The target was the Impact N-terminal domain-containing protein from Bacillota.

Target sequence: MPKLKNDIEHSIEIKKSKFITYLHKTSSEEEAKEFLKLVRKAHPDARHACTAMVIGSVVRSNDDGEPAGTAGHPMLDVLLGAQMNDILAVVVRYFGGTLLGKGGLVRAYSSSVRLALEQATLVDELVLKKYRILFDYSLIGKLDAFFKIRNIEVIEKQYEEQVIYYFCSKEDISTLLKETTSGNIEIEYLEDVICEAELVLNGG

Starting minibinder: MMTIEELEELYRRTYNRLSEIGMALVEMLEEADEEGAPEEDVNFIFELFQMYFGARFALFMLYIRIRAFIRRWDERNR

The two are predicted to dock like this:
């Protein structure tokens, strides 16, 4: 399930009303509540700070004084529809003098969260294979280029009698490594790890 | 036993189809408001949207519980 890479602040205007959306990355309901307090403190004159959260198995929303079901559920619907996790959405509304009906409010709150998500960079959990490799110092340049071309980050480098690299890869690249080094490499699979990787077509 | 990957795929497909209904209901609700439909008709469509949201929430809760069971099963049979 996708997660935010970074927090987002985004605002829209609908019939003179301003909707300010905060998308906050968090894996803790307690921390989410603290963030909400900060948003309320930043907006002391706002009567509504509506919320929706999906944090692990916690799925909650709050209309915060809007008519029941007009804010929290539309916001949460967008988060669930985008299969988001570890996220709090807060929408602060400033009334602009033109009333929105129930349909207008549902649309406004759903659009506020959706448009904010379109601005976000998303990540997903990947299962990667962790490797340790040992090779001679003469191969550093070749292997650094090999990893750079493939966008593989070397997690740790150790410089002893031989060079030791630790890295993670989605696929088994053992054969390619042996070919590139003419077999002058020791390769050890260590374990599967879970990491976050950016989605290629975020907002898309 | 079903794998987590198989569950994720089934959930994703089902979830996407359900989202199409949600979009249609929001469009119906907004159209009814804009055309000045009787309040009782607007309220009825709004109730349908709440029922749809209830179904989406139930599907998510079902998915979470199935996933948790599969993880416990896999852990015991490592």

All structures and changes in binding described here were computed, and none was checked by experiment.

## Serine at 26

We begin with binder valine 26 to serine, for which predicted binding was weaker. The valine had rested against target Val106, whereas serine found no lasting partner. A small polar side chain was probably a poor match for that hydrophobic spot. The starting design remained the incumbent, our best so far.

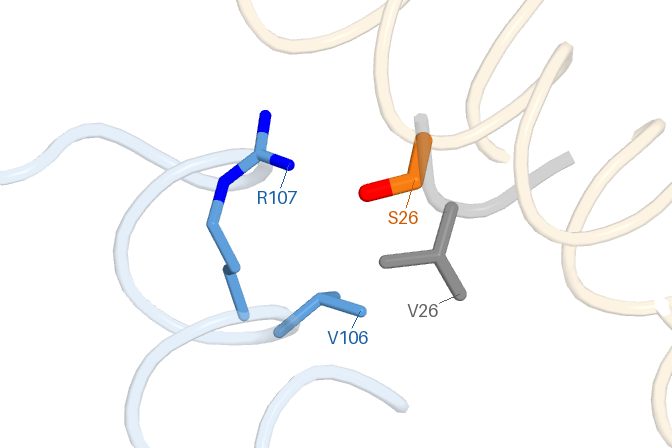
Valine 26 to serine, with the old side chain gray, the new one orange, and target Val106 and Arg107 blue. These views use one predicted model apiece and draw its polar contacts as dashes; the description keeps to bonds found in a majority of the models.

## Aspartate at 8

Glutamate 8 to aspartate outperformed the start in silico and became the incumbent. The glutamate had made no consistent contact, and aspartate only grazed target Gln83. Elsewhere, binder Tyr11 gained a hydrogen bond to the backbone of target Leu80, and binder Tyr15 took over from Tyr52 in bonding to target Asp77. The benefit may therefore have been indirect.

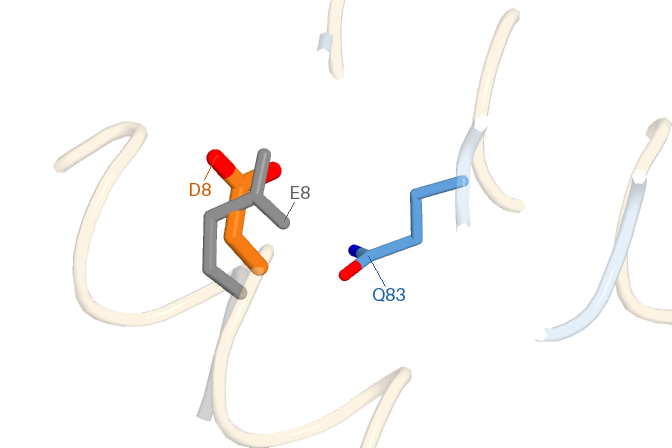
Glutamate 8 to aspartate near target Gln83, with the old binder superimposed on the new pose.

## Tyrosine at 26

Valine 26 to tyrosine was strongly disfavored by the calculation. In the incumbent, the valine lay against target Arg107. Tyrosine met target Val106 instead, while binder Leu29, Glu30 and Phe53 lost packing against target Lys102, Gly103 and Leu76, respectively. The ring may have been too bulky to let the helices settle.

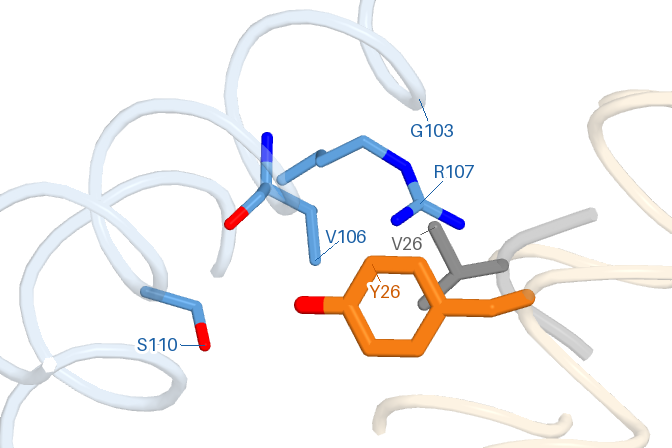
Valine 26 to tyrosine among target Gly103, Val106, Arg107 and Ser110.

## Leucine at 46, histidine at 57

This mutant combined phenylalanine 46 to leucine with phenylalanine 57 to histidine, and its predicted binding was far weaker. Binder Phe46 had covered target Ala68, Gly69, Thr70 and Lys102; leucine kept only the lysine. Histidine still touched target Val59, as phenylalanine had. Lost loop coverage or added polarity beside that valine could have been responsible, but we could not separate them.

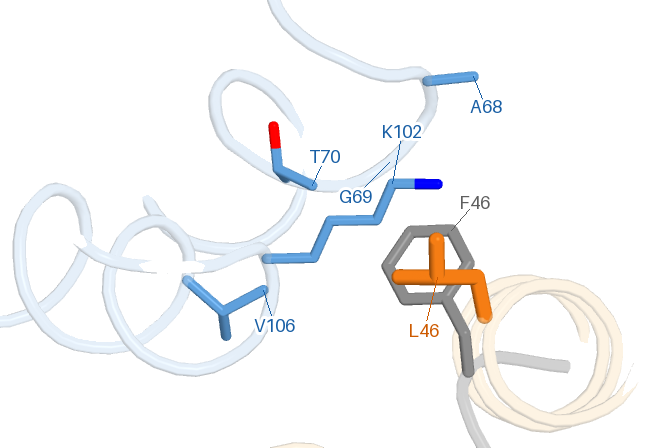
Phenylalanine 46 to leucine beside target Ala68, Gly69, Thr70, Lys102 and Val106.

## Asparagine at 75

Glutamate 75 to asparagine left predicted binding essentially unchanged and was not kept. Neither side chain engaged the target steadily, which suggested that this position near the binder's end contributed little.

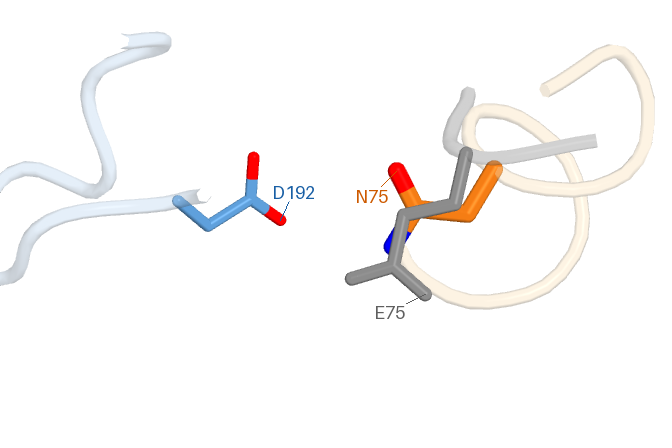
Glutamate 75 to asparagine, shown with target Asp192.

## Glutamate at 67

Arginine 67 to glutamate was expected to hurt binding. The arginine had leaned on target Met1, and glutamate gave up that contact. Perhaps arginine's longer chain was needed to reach the methionine, although the charge reversal could also have mattered.

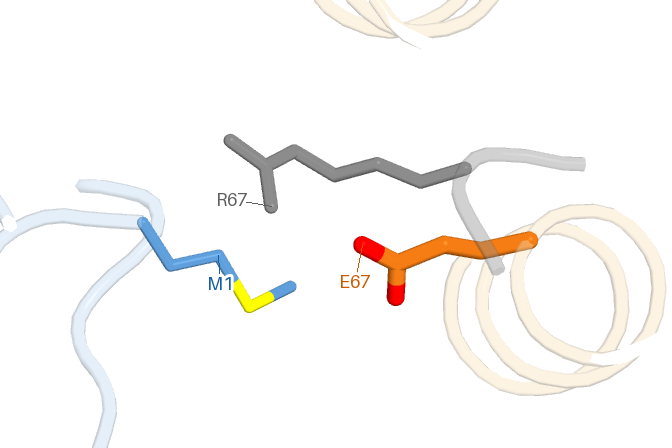
Arginine 67 to glutamate near target Met1.

## Valine at 30, glutamate at 33

Together, glutamate 30 to valine and aspartate 33 to glutamate were predicted to boost binding, and both entered the incumbent. Binder Val30 stayed against target Gly103 but lacked the old salt bridge to target Arg107.

Binder Asp33 had hydrogen-bonded to the backbone of target Lys102. Glutamate kept that bond, reached the target's Gly103 backbone too, and nestled against its Gly101 and Lys102. Carboxylates suit exposed backbone amides, so the extra reach plausibly helped, but neither replacement was tested alone.

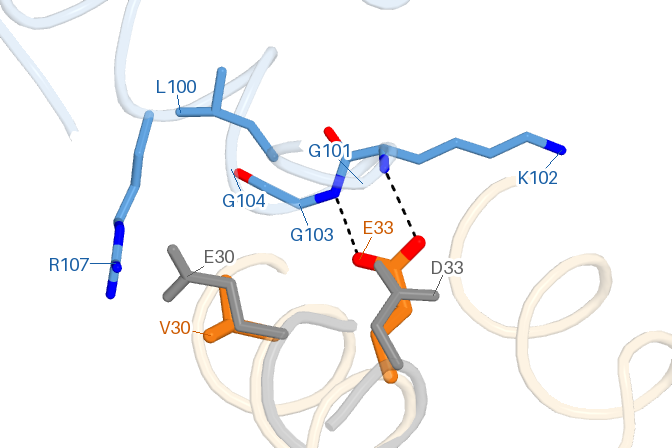
Glutamate 30 to valine and aspartate 33 to glutamate, with target Leu100 through Gly104 and Arg107.

## Histidine at 12

The calculation was indifferent to arginine 12 to histidine, so the incumbent stood. Arginine had only brushed target Gln83, and histidine skimmed target Gly81 and Gln83. Such glancing contacts presumably offered little to gain or lose.

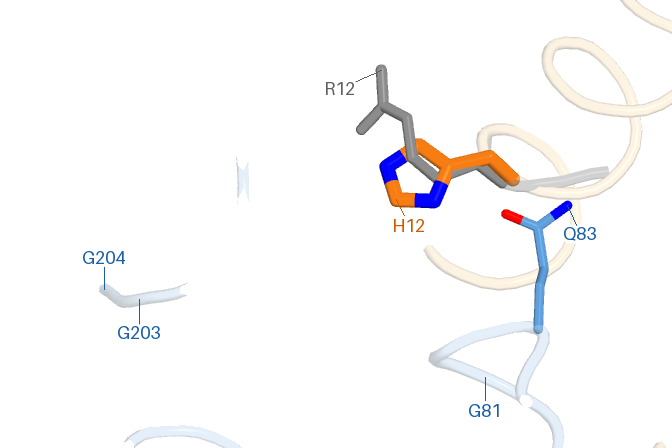
Arginine 12 to histidine with target Gly81, Gln83, Gly203 and Gly204.

## Threonine at 63

Tyrosine 63 to threonine roughly matched the incumbent in silico and was set aside. The tyrosine's hydrogen bond to target Gln83 disappeared, and threonine supplied nothing stable in its place. That bond seemed dispensable, perhaps because water could satisfy the glutamine equally well.

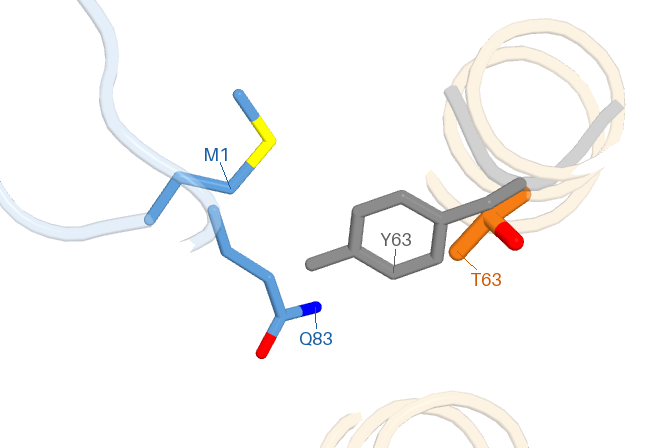
Tyrosine 63 to threonine near target Met1 and Gln83.

## Tyrosine at 33

Glutamate 33 to tyrosine was predicted to diminish binding sharply. The glutamate had held the backbone of target Lys102 and Gly103. The mutant could not be placed reliably on the target, so its contacts were unknown. One reasonable inference was that a large, neutral ring could not stand in for a carboxylate at this loop.

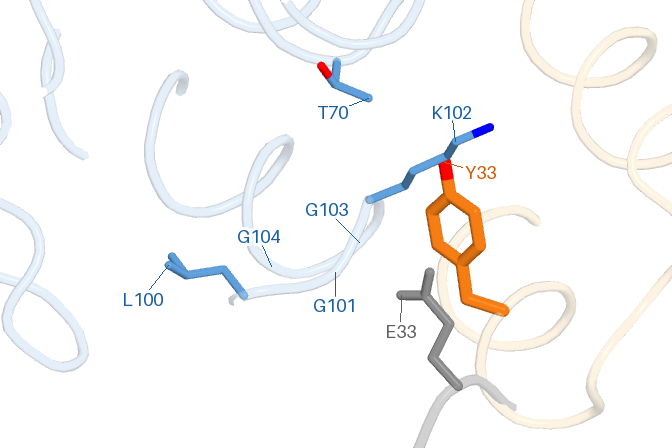
Glutamate 33 to tyrosine with target Thr70 and Leu100 through Gly104.

## Valine at 56

With arginine 56 to valine, predicted binding was stronger, and we had a new incumbent. Arginine had formed a salt bridge with target Asp77; valine sat against target Leu80 instead. Meanwhile, that aspartate gained a hydrogen bond from binder Tyr15 and packing from binder Tyr52. A compact nonpolar residue may have suited the leucine while leaving room for the tyrosines.

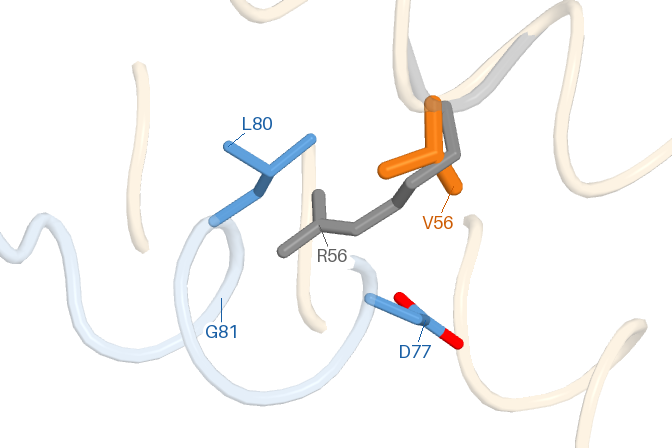
Arginine 56 to valine beside target Asp77, Leu80 and Gly81.

## Lysine at 5

Glutamate 5 to lysine made no appreciable difference to computed binding and was not adopted. A salt bridge to target Lys170 vanished, and the new lysine had no regular partner. Exposed ion pairs often contribute little in water, which may have been the case here.

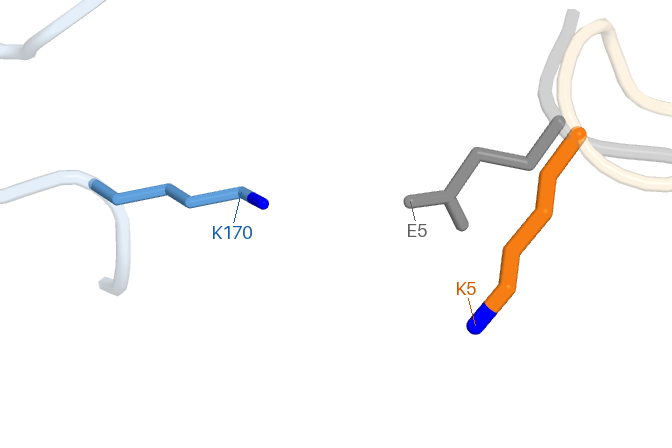
Glutamate 5 to lysine, shown with target Lys170.

## Threonine at 50

Glutamine 50 to threonine was expected neither to help nor to hurt. Yet glutamine had hydrogen-bonded to target His73 and the backbone of target Gly69, while threonine maintained no contact. The contacts did not explain this tolerance, and glutamine stayed.

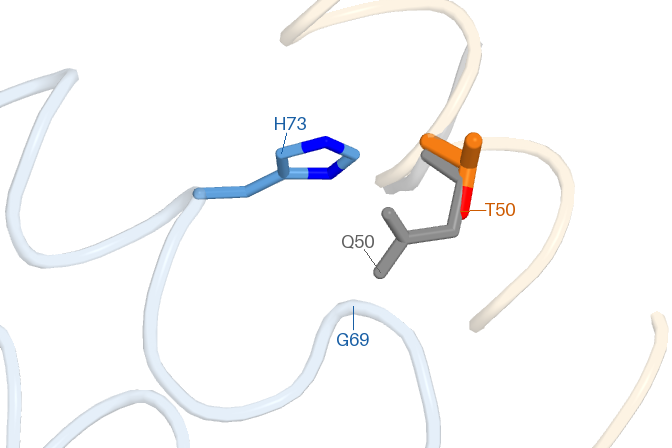
Glutamine 50 to threonine near target Gly69 and His73.

## Tyrosine at 46

For phenylalanine 46 to tyrosine, predicted binding held level, leaving the incumbent in place. The ring still covered target Gly69, Thr70 and Lys102, and tyrosine added hydrogen bonds to the target backbone at Ala68 and Thr70. Those bonds may only have repaid the cost of removing water from the hydroxyl.

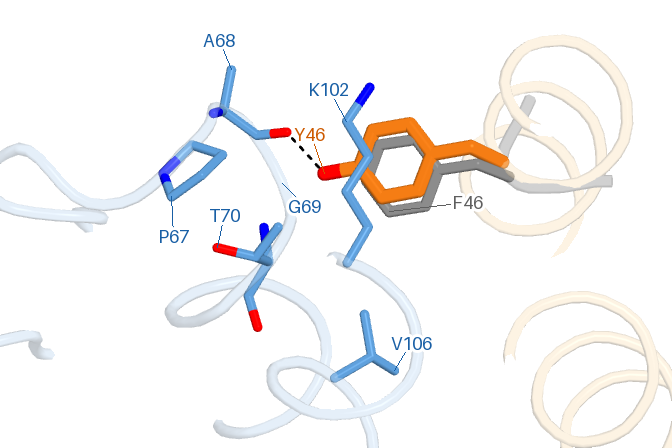
Phenylalanine 46 to tyrosine with target Pro67 through Thr70, Lys102 and Val106.

## Leucine at 33, valine at 60

The mutant pairing glutamate 33 to leucine with phenylalanine 60 to valine underperformed by a wide margin in silico. No trustworthy bound arrangement emerged. Leucine's side chain could not supply glutamate's hydrogen bonds, and valine was much smaller than the ring that had spanned target Met1, Val54, Val59 and Leu80. Either loss, or both, could have accounted for the result.

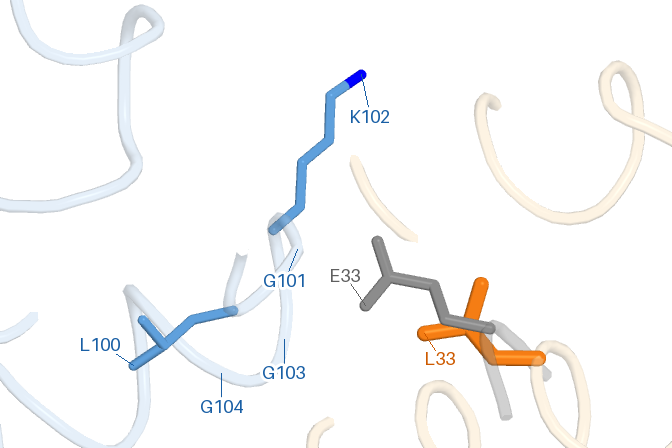
Glutamate 33 to leucine near target Leu100 through Gly104, with the mutant superimposed on the earlier design's pose.

## Alanine at 56, proline at 71

Valine 56 to alanine, together with arginine 71 to proline, came out about even in the calculation and was not retained. Where valine had pressed against target Leu80, alanine made only faint contact with it and target Asp77. Binder position 71 had no persistent contact before or after. Although proline can disrupt helices, the pair was tolerated, hinting that removing arginine at 56 had mattered more than adding valine.

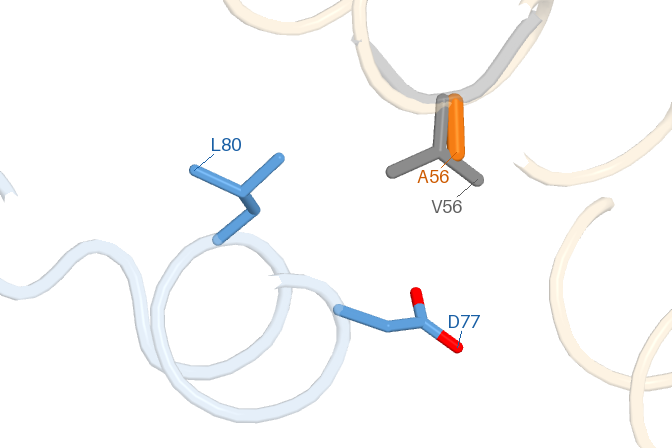
Valine 56 to alanine beside target Asp77 and Leu80.

## The overall best and what the target favored

The best design carried glutamate 8 to aspartate, glutamate 30 to valine, aspartate 33 to glutamate and arginine 56 to valine. Its predicted binding was far stronger than the start's, and its interface was modelled with confidence.

Its sequence was: MMTIEELDELYRRTYNRLSEIGMALVEMLVEAEEEGAPEEDVNFIFELFQMYFGAVFALFMLYIRIRAFIRRWDERNR

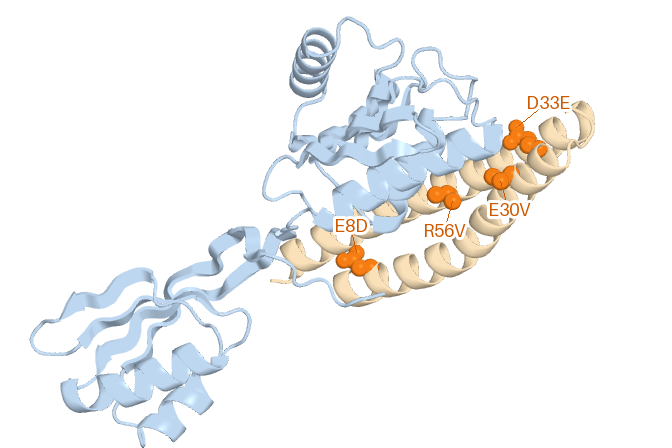
The final complex, with the target pale blue, the binder pale orange, and side chains differing from the start as orange spheres.

So what did this target want? On the binder's first helix, the predictions favored glutamate at 33 against the backbone of target Lys102 and Gly103, accompanied by valine at 30. They also favored a modest hydrophobic residue at 26, facing target Val106, and aspartate at 8, for less obvious reasons.

On the second helix, they favored an aromatic ring at 46 across the target's Ala68 to Thr70 loop, and a small nonpolar residue at 56 near target Leu80. Binder Phe57 and Phe60 covered the hydrophobic patch around target Val59, though neither was varied alone. Binder Tyr15, Tyr52 and Phe53 surrounded target Asp77 and were never varied.

The calculations argued against serine or tyrosine at 26, tyrosine at 33, glutamate at 67, and the paired replacements that removed interface phenylalanines. Several salt bridges and hydrogen bonds appeared expendable. Overall, the predictions favored well-fitted nonpolar side chains, with a carboxylate positioned to meet the target's backbone.